A nanobody against a helix-turn-helix transcriptional regulator

The target is a helix-turn-helix transcriptional regulator from Betaproteobacteria, possibly a single domain of the full protein. Its site is largely helical, with charged side chains surrounding nonpolar patches. The binder is a nanobody of 125 residues.

Target sequence: MKIGNRIRESREQKTLSQSELARRLGVSQPTVSDWENGKTEPSVDNLRTLAVELDVWFEWIVTGRGPRDFRPEVQEAQREYRVERELPADERHLQAVYRRLPPARREALLEFLKHWS

Starting binder: QVQLVESGGGLVQAGGSLRLSCAASGRTFRLKSMGWFRQAPGKEREFVAAINIRYGITYYADSVKGRFTISRDNAKNTVYLQMNSLKPEDTAVYYCAANEYAIINFKNADEIAYWGQGTQVTVSS

Predicted starting complex, target first:
């Protein structure tokens, strides 16, 4: 599948006209039409902007390889999840000990810490 | 549902430097571009610089090219404007701006979805 076909497919999936996509990119509508029909190729910067605007991965729009859809809410959630899981070693140890406690002891520990801080 | 908070403005002598910061909070995953406008007394807001969030592609007004640098910290949803070789004509209120569209439409203030409150930059001669 050629770059132009991937641009068209992605644009149509988002229900964008060529004119609206052109407006968002700061180019003319004939420029978008020429890209989609393979008369010209977009610059690397235009391809990066297309990937952002069409919510697709850059590698996919350029090569057709890899996943197509970029979902920013999923990427943000995965980044936040990874950051939360990277605790210092003493905090990981504390968490492991806490998880082994029976529920009643967990409650007692939390109540104790609430008043100690 | 997106808030923009600028910082770093102030008074500086001509030839000096300042660094502006803009932190975005709220539902920031929808943002595709951030940047800066400025408004001098008696003038309309004018585009200064913009950056796209995913790839860091930058755009500058001709009047600031070579002197100002926009950059981003993706981990903090923060953009920076490093202003060097400041001139009295750079004196303005600088506004952070953000949009859910790609960066090229950033040059039109009417297309901007979110504005900060502004920070004063004053360059004395």
């Amino acid at each position: 599948m050629k770059i132009g076909n991937r641009i068209r497919e992605s644009r149509e999936q988002k229900t964008l006209s060529q004119s609206e996509l052109a407006r968002r990119l700061g180019v003319s509508q004939p420029t978008v039409s020429d890209w989609e029909n393979g008369k010209t190729e977009p610059s690397v910067d235009n391809l990066r902007t297309l990937a952002v605007e069409l919510d697709v991965w850059f590698e996919w729009i350029v090569t057709g390889r890899g996943p197509r859809d970029f979902r920013p809410e999923v990427q943000e959630a995965q980044r936040e999840y990874r950051v939360e899981r990277e605790l210092p070693a003493d905090e990981r140890h504390l968490q492991a000990v806490y998880r082994r406690l029976p529920p009643a002891r967990r409650e007692a520990l939390l109540e104790f810490l609430k008043h100690w801080s | 549902q997106v808030q923009l908070v600028e910082s770093g403005g102030g008074l500086v002598q001509a030839g000096g430097s300042l660094r502006l910061s803009c932190a975005a909070s709220g539902r920031t995953f929808r943002l595709k571009s951030m940047g800066w406008f400025r408004q001098a007394p008696g003038k309309e807001r004018e585009f200064v610089a913009a950056i796209n969030i995913r790839y860091g592609i930058t755009y500058y007004a001709d009047s600031v090219k070579g002197r100002f640098t926009i950059s981003r910290d993706n981990a903090k949803n923060t953009v920076y404007l490093q202003m060097n070789s400041l001139k009295p004509e750079d004196t303005a209120v600088y506004y952070c701006a953000a949009n859910e569209y790609a960066i090229i439409n950033f040059k039109n203030a009417d297309e901007i979805a979110y504005w900060g409150q502004g920070t004063q930059v004053t360059v004395s001669s």

Residues are numbered sequentially along each chain, without an antibody numbering scheme. On the target, the site includes R23, R24, L25 and the loop residue G26; a helical stretch from D45 to E53, followed by D55 through F58; and, further along, F70, P72, E73 and E76. All structures and binding outcomes here are computed rather than measured.

Every substitution belongs to the binder. Each round modifies the current lead, initially the starting binder, and is compared with it.

1. Adding N52S, I57L and Y59F to CDR2 is predicted to weaken binding. In the lead, I57 rests against target R48, while N52 and Y59 only graze target V52 and T49. The substitutions shorten one side chain, move the branch in another and remove a hydroxyl from the third. The variant has no dependable modelled pose, and the old contacts do not explain why such mild changes hurt. The starting binder remains the lead.

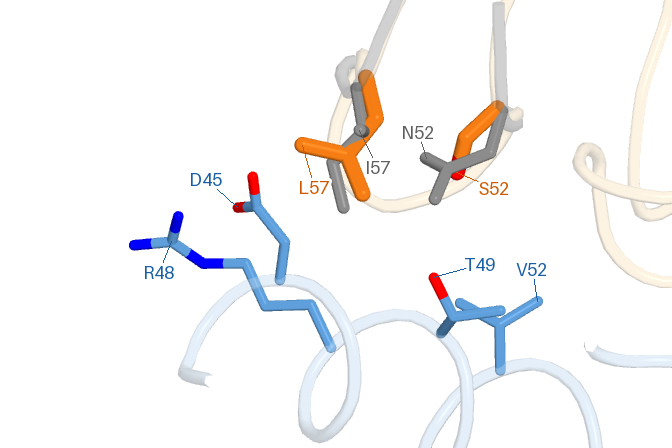
Binder substitutions I57L and N52S beside target D45, R48, T49 and V52, with old side chains gray, new ones orange and target residues blue. Here and below, any dashes link polar atoms that lie close in one sampled model; the text counts only contacts that most of the models share.

2. F29M in CDR1, with Y101D and I104R in CDR3, is a predicted regression from the current lead. There, F29 lies against target P72, E73 and E76, Y101 against R24, and I104 against L25 and G26. The variant cannot be placed with confidence. Removing aromatic rings and putting a charge beside a target leucine may both sacrifice packing. The lead is unchanged.

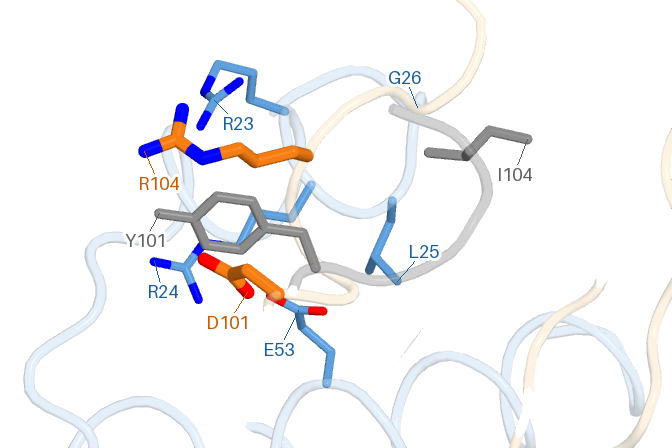
I104R and Y101D near target R23, R24, L25 and G26, with the variant laid onto the earlier design's pose.

3. The binder bearing R54Y, Y55V and I104T is expected to underperform the current lead. Its R54, in CDR2, originally hydrogen-bonds to the backbone of target A51 and V56 and lies against V52 and F70; neighbouring Y55 covers target R48 and V52. Tyrosine cannot reproduce arginine's array of hydrogen-bond donors, and valine and threonine offer less surface than the residues they replace. These are plausible costs, though no reliable pose emerges to confirm them. The substitutions are dropped.

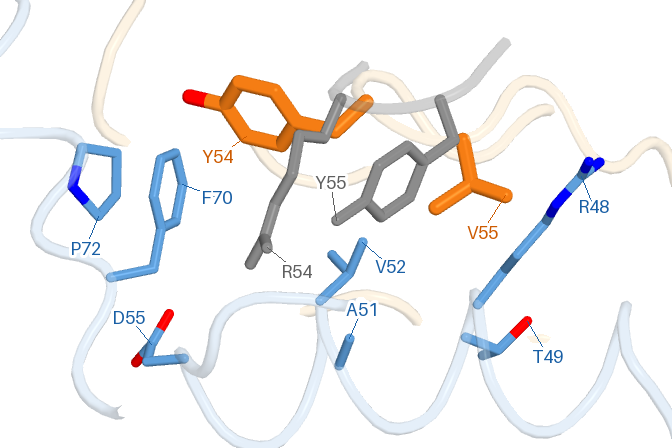
R54Y and Y55V beside target R48, A51, V52 and F70.

4. K32E, R54K and Y59D probably impair binding, according to the prediction. In the lead, K32 of CDR1 forms a salt bridge with target D55 and hydrogen-bonds to the backbone of V52 and E53, despite the nearby positive charge of target K14. Glutamate would face D55 with a like charge, and lysine at 54 keeps arginine's charge without its flat, branched tip. The variant's placement is uncertain, and the lead stands.

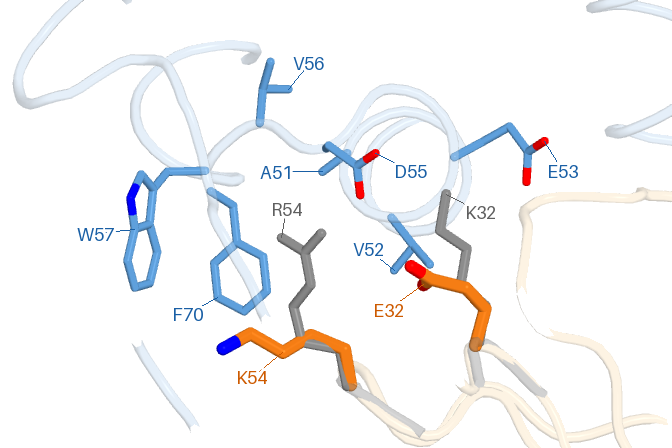
R54K and K32E near target A51, V52, E53, D55 and V56, with the variant laid onto the earlier design's pose.

5. Once N52L, I57L and N105Q are made, the binder is predicted to grip the target far more tightly than the current lead does. L52 packs against target V52, which asparagine only grazed, and L57 reaches target D45 as well as R48. Binder K32 also settles against target E53. In CDR3, Q105 gives up the hydrogen bond that N105 made to the target's R23 backbone. Better nonpolar coverage of the target helix is a likely explanation, but the contributions cannot be separated, and I57L also appeared in the losing variant of round 1. This design becomes the lead.

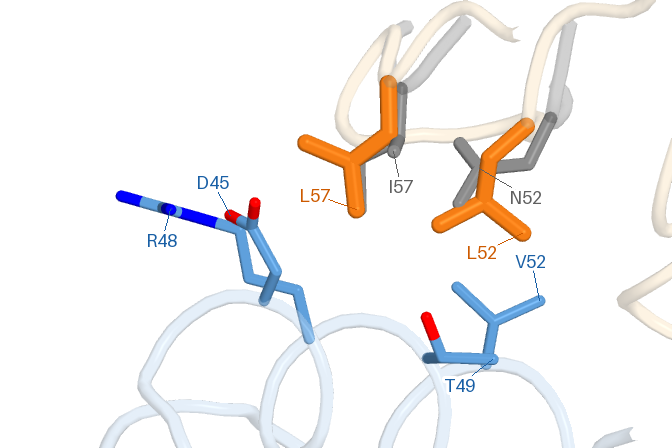
I57L and N52L beside target D45, R48, T49 and V52.

6. Adding F29H, R54E and I103V should, by the modelling, make binding much weaker. Glutamate at 54 would point hydrogen-bond acceptors at target backbone carbonyls that need donors. Histidine is more polar than the phenylalanine beside target P72, and valine trims the CDR3 side chain that rests on target L25 and T49. With no trustworthy pose, these remain inferences. The round 5 design stays.

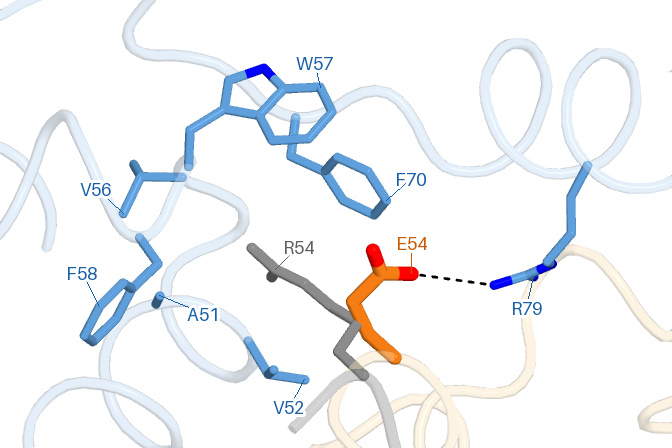
R54E beside target A51, V52, V56 and F70.

7. L52N, I53L and I103M together are a large predicted regression. Back at asparagine, position 52 merely brushes target V52, and L53 loses the faint contact that isoleucine had with the same residue. M103 only skims target R24, L25 and T49. Binder Y55 also leaves target F58, although K32 gains a hydrogen bond to the V52 backbone. The pattern suggests a general loosening of the packing, and the variant is set aside.

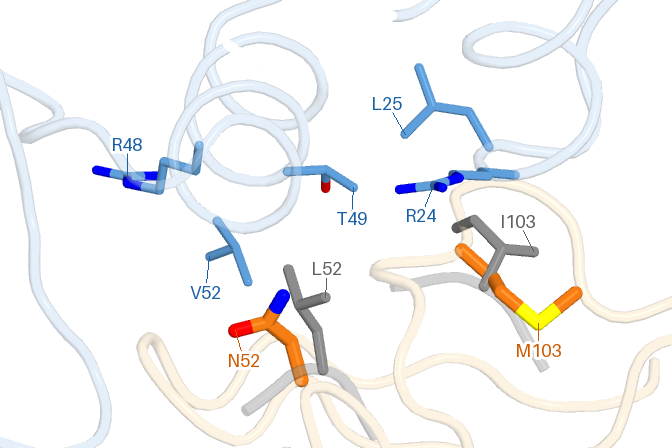
I103M and L52N beside target R24, L25, T49 and V52.

8. The binder bearing R54I, Y101N and E111Q is predicted to fall far short of the current lead. Isoleucine has no side-chain donor for the target's A51 and V56 backbone. Y101, which in this lead hydrogen-bonds to target R23 and lies against R24, gives way to a much shorter residue. E111 of CDR3 is by now only marginally in contact with target R23, so neutralising it seems the smaller change. No convincing pose is found, and the lead is kept.

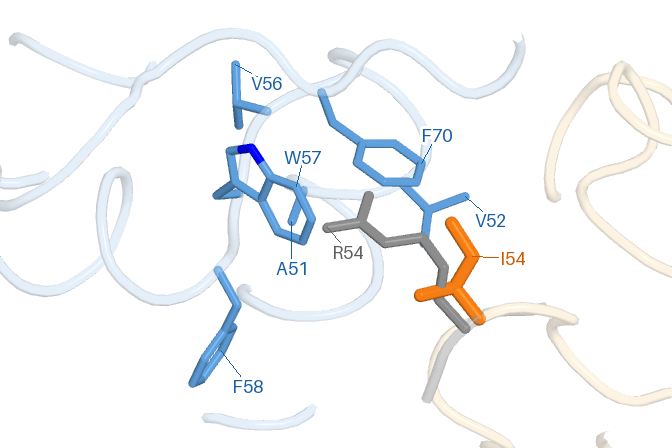
R54I beside target A51, V52, V56 and F70.

9. R54L, Y101N and F106I probably impair binding severely, by the same kind of prediction. F106, in CDR3, has only a glancing contact with target G26. Leucine at 54 could offer nonpolar surface to target V52 and F70, but it lacks donors just as isoleucine does. The pose is again unresolved, and because this round shares Y101N with round 8, the loss cannot be pinned on position 54. Nothing is carried forward.

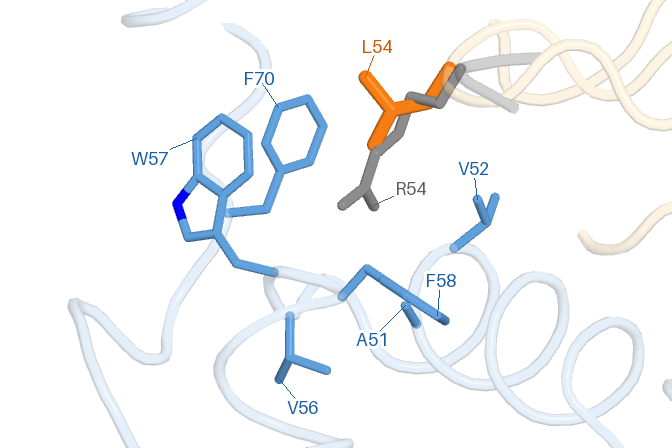
R54L beside target A51, V52, V56 and F70.

10. Once Y59R, I103K and A109E are made, the binder is expected to hold the target more tightly than the current lead does. K103 keeps the packing on target L25, trades T49 for G26, and forms a backbone-to-backbone hydrogen bond with R24. That bond does not use the lysine's charge, so it may reflect a better-seated loop. R59 only brushes target D45, and E109 makes no lasting contact. Elsewhere, binder K32 gains a salt bridge to target E53, L52 extends to target R48, and I53 closes onto target V52. All three substitutions enter the lead, with the credit undivided.

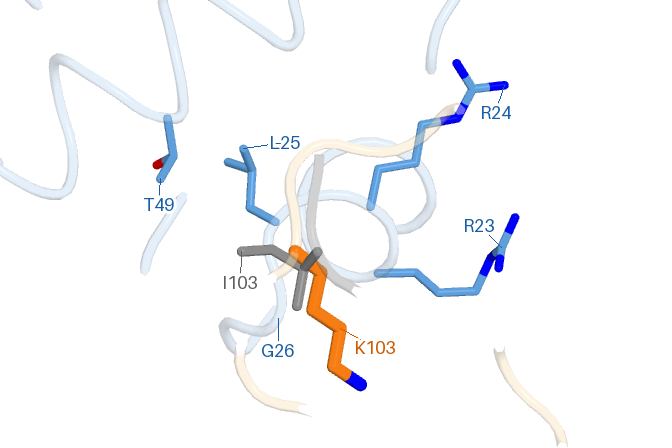
I103K beside target R24, L25, G26 and T49.

11. Adding K32R, L57V and A102M is predicted to make binding far weaker. In the lead, A102 of CDR3 sits against target T49, V52 and E53, with its backbone hydrogen-bonded to E53, and methionine may be too large for that space. Arginine preserves the charge of K32 but changes the geometry offered to target E53 and D55, while valine at 57 may not reach target D45. The variant has no secure pose, so the round 10 design stays.

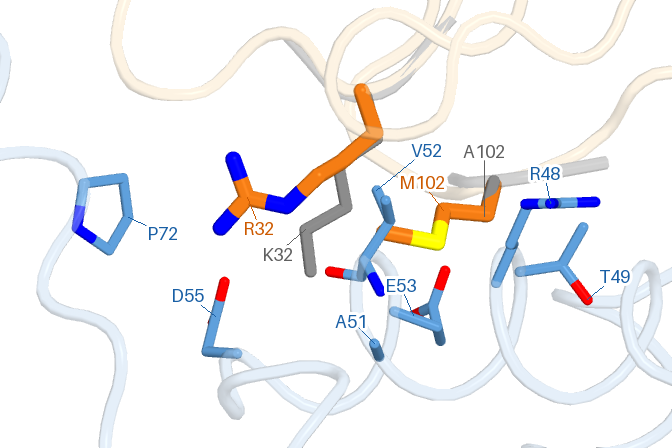
K32R and A102M near target T49, V52, E53 and D55, with the variant laid onto the earlier design's pose.

12. L52N, L57Q and E111Q mark a steep predicted decline from the current lead. L52 now spans target R48, T49 and V52, and L57 rests on target D45; E111 has no persistent contact. Replacing both leucines with amides plausibly strips away the nonpolar cover of this helix, though the model cannot settle on a pose. The leucines are retained.

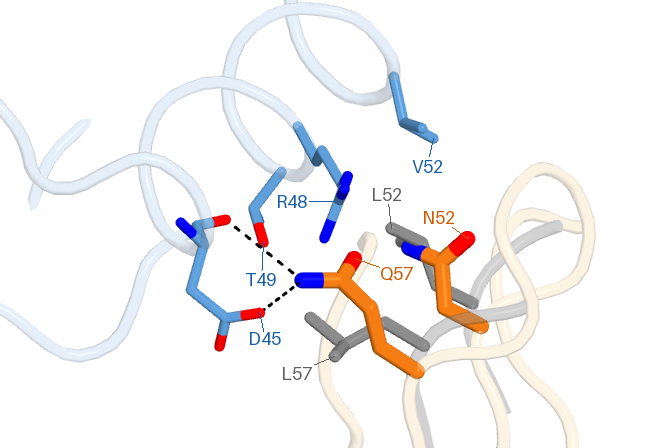
L57Q and L52N beside target D45, R48, T49 and V52.

13. The binder bearing L52N, R54Y and Y55D is expected to perform far below the current lead. In the lead, Y55 lies against target R48, V52 and F58 and hydrogen-bonds to the F58 backbone. Aspartate might pair with target R48, but could not cover the same surface. With L52 and R54 also replaced, much of the CDR2 contact is altered at once, and no firm placement results. The lead is unchanged.

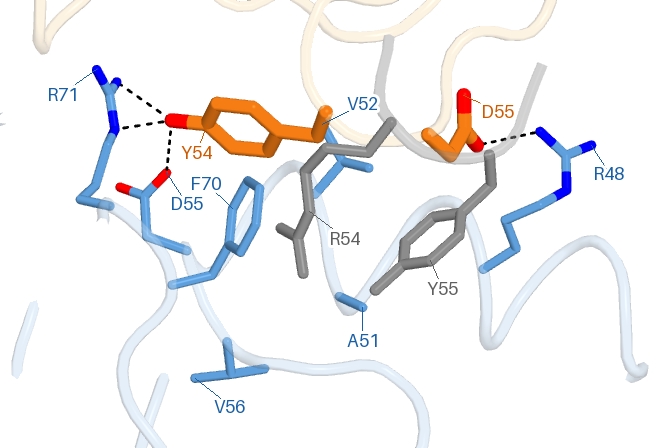
R54Y and Y55D beside target R48, A51, V52, V56 and F70.

14. L57Y, E100K and Y101E probably weaken binding sharply, according to the model. The CDR3 charges look complementary: lysine replaces a glutamate at the fringe of target E53, and glutamate is offered to target R23 and R24. Yet Y101 packs against both arginines and hydrogen-bonds to R23, and its ring may matter more than an opposite charge. Tyrosine also adds bulk beside target D45. The pose is too uncertain to distinguish these effects, and the variant is discarded.

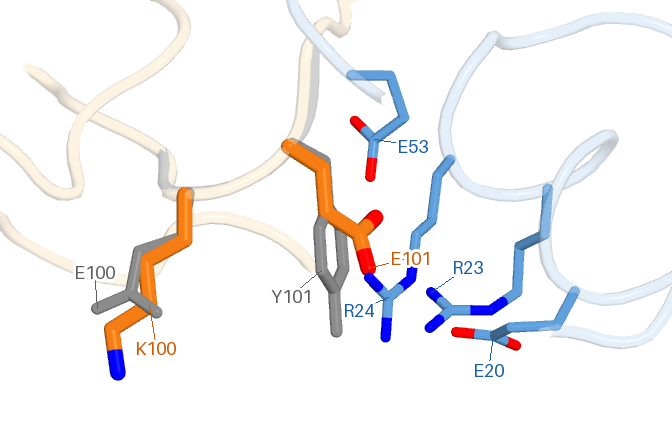
Y101E and E100K near target E20, R23, R24 and E53, with the variant laid onto the earlier design's pose.

15. Once L52I, R54M and L57P are made, the binder is predicted to grip far more loosely than the current lead. Methionine approaches arginine's length but cannot donate to the target's A51 and V56 backbone. Isoleucine reshapes the surface facing target R48, T49 and V52, and proline may distort CDR2 near target D45. No credible pose is available to check this, and the lead stands.

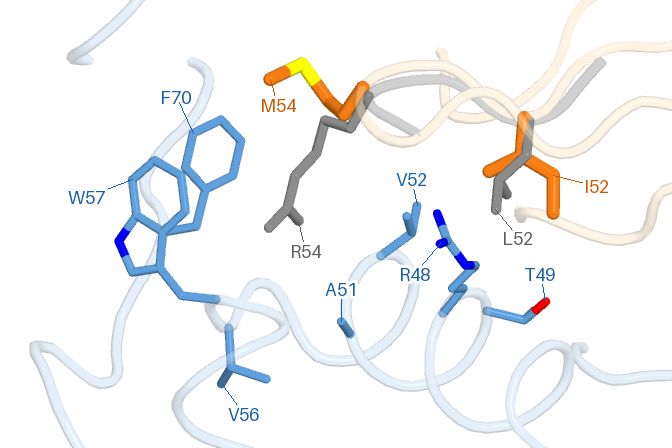
R54M and L52I beside target R48, T49, A51, V52 and V56.

16. Adding F29S, R54F and K103L should, as computed, make binding much weaker. F54 still packs against target V52 and F70, but the hydrogen bonds to A51 and V56 are gone, suggesting that packing alone does not replace arginine. S29 loses hold of target P72, E73 and E76. L103 lacks the backbone bond to target R24 and only skims L25 and G26. The binder's K32 salt bridge to target E53 and its I53 contact with target V52 also disappear, although K32 gains a bond to the V52 backbone. The variant is not kept.

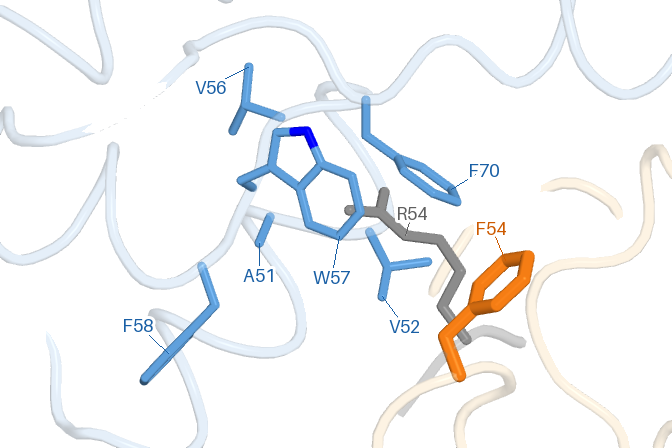
R54F beside target A51, V52, V56 and F70.

The best design overall is that of round 10, carrying N52L, I57L, Y59R, I103K, N105Q and A109E. Its interface is modelled with confidence, and its predicted binding is far better than that of the starting binder.

Final binder: QVQLVESGGGLVQAGGSLRLSCAASGRTFRLKSMGWFRQAPGKEREFVAAILIRYGLTRYADSVKGRFTISRDNAKNTVYLQMNSLKPEDTAVYYCAANEYAKIQFKNEDEIAYWGQGTQVTVSS

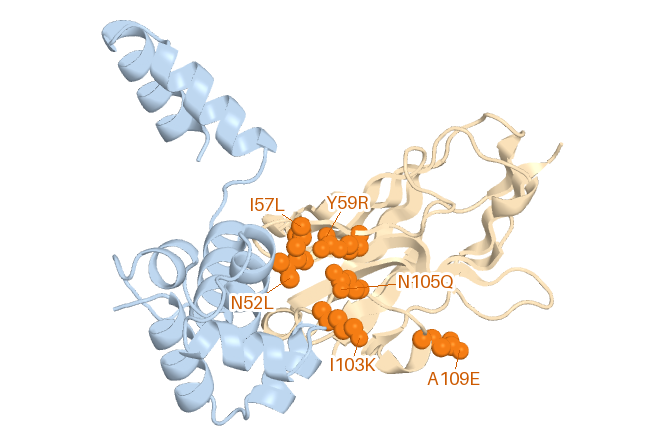
The whole final complex, with the target pale blue, the binder pale orange and side chains that differ from the start as orange spheres.

The predictions favor a binder that covers the target helix around V52 with nonpolar surface and satisfies the polar groups at its edges. In CDR2, this means leucine at 52 against target R48, T49 and V52, isoleucine at 53, leucine at 57 beside target D45, and tyrosine at 55 reaching target F58. Arginine at 54 combines packing on target V52 and F70 with hydrogen bonds to the A51 and V56 backbone; every variant replacing it fares worse.

In CDR1, the favored arrangement has lysine at 32 pairing with target E53 and D55, phenylalanine at 29 against target P72, E73 and E76, and T28 hydrogen-bonding to target E76. In CDR3, it has tyrosine at 101 against target R23 and R24, a small alanine at 102, and lysine at 103 lying along target L25 and G26 with its backbone bonded to R24.

The predictions argue against small polar residues at 52, bulk at 102, loss of the rings at 29, 55 and 101, and trading established packing for an apparent charge match. Since every round changes several residues together, these preferences describe combinations more securely than any single substitution.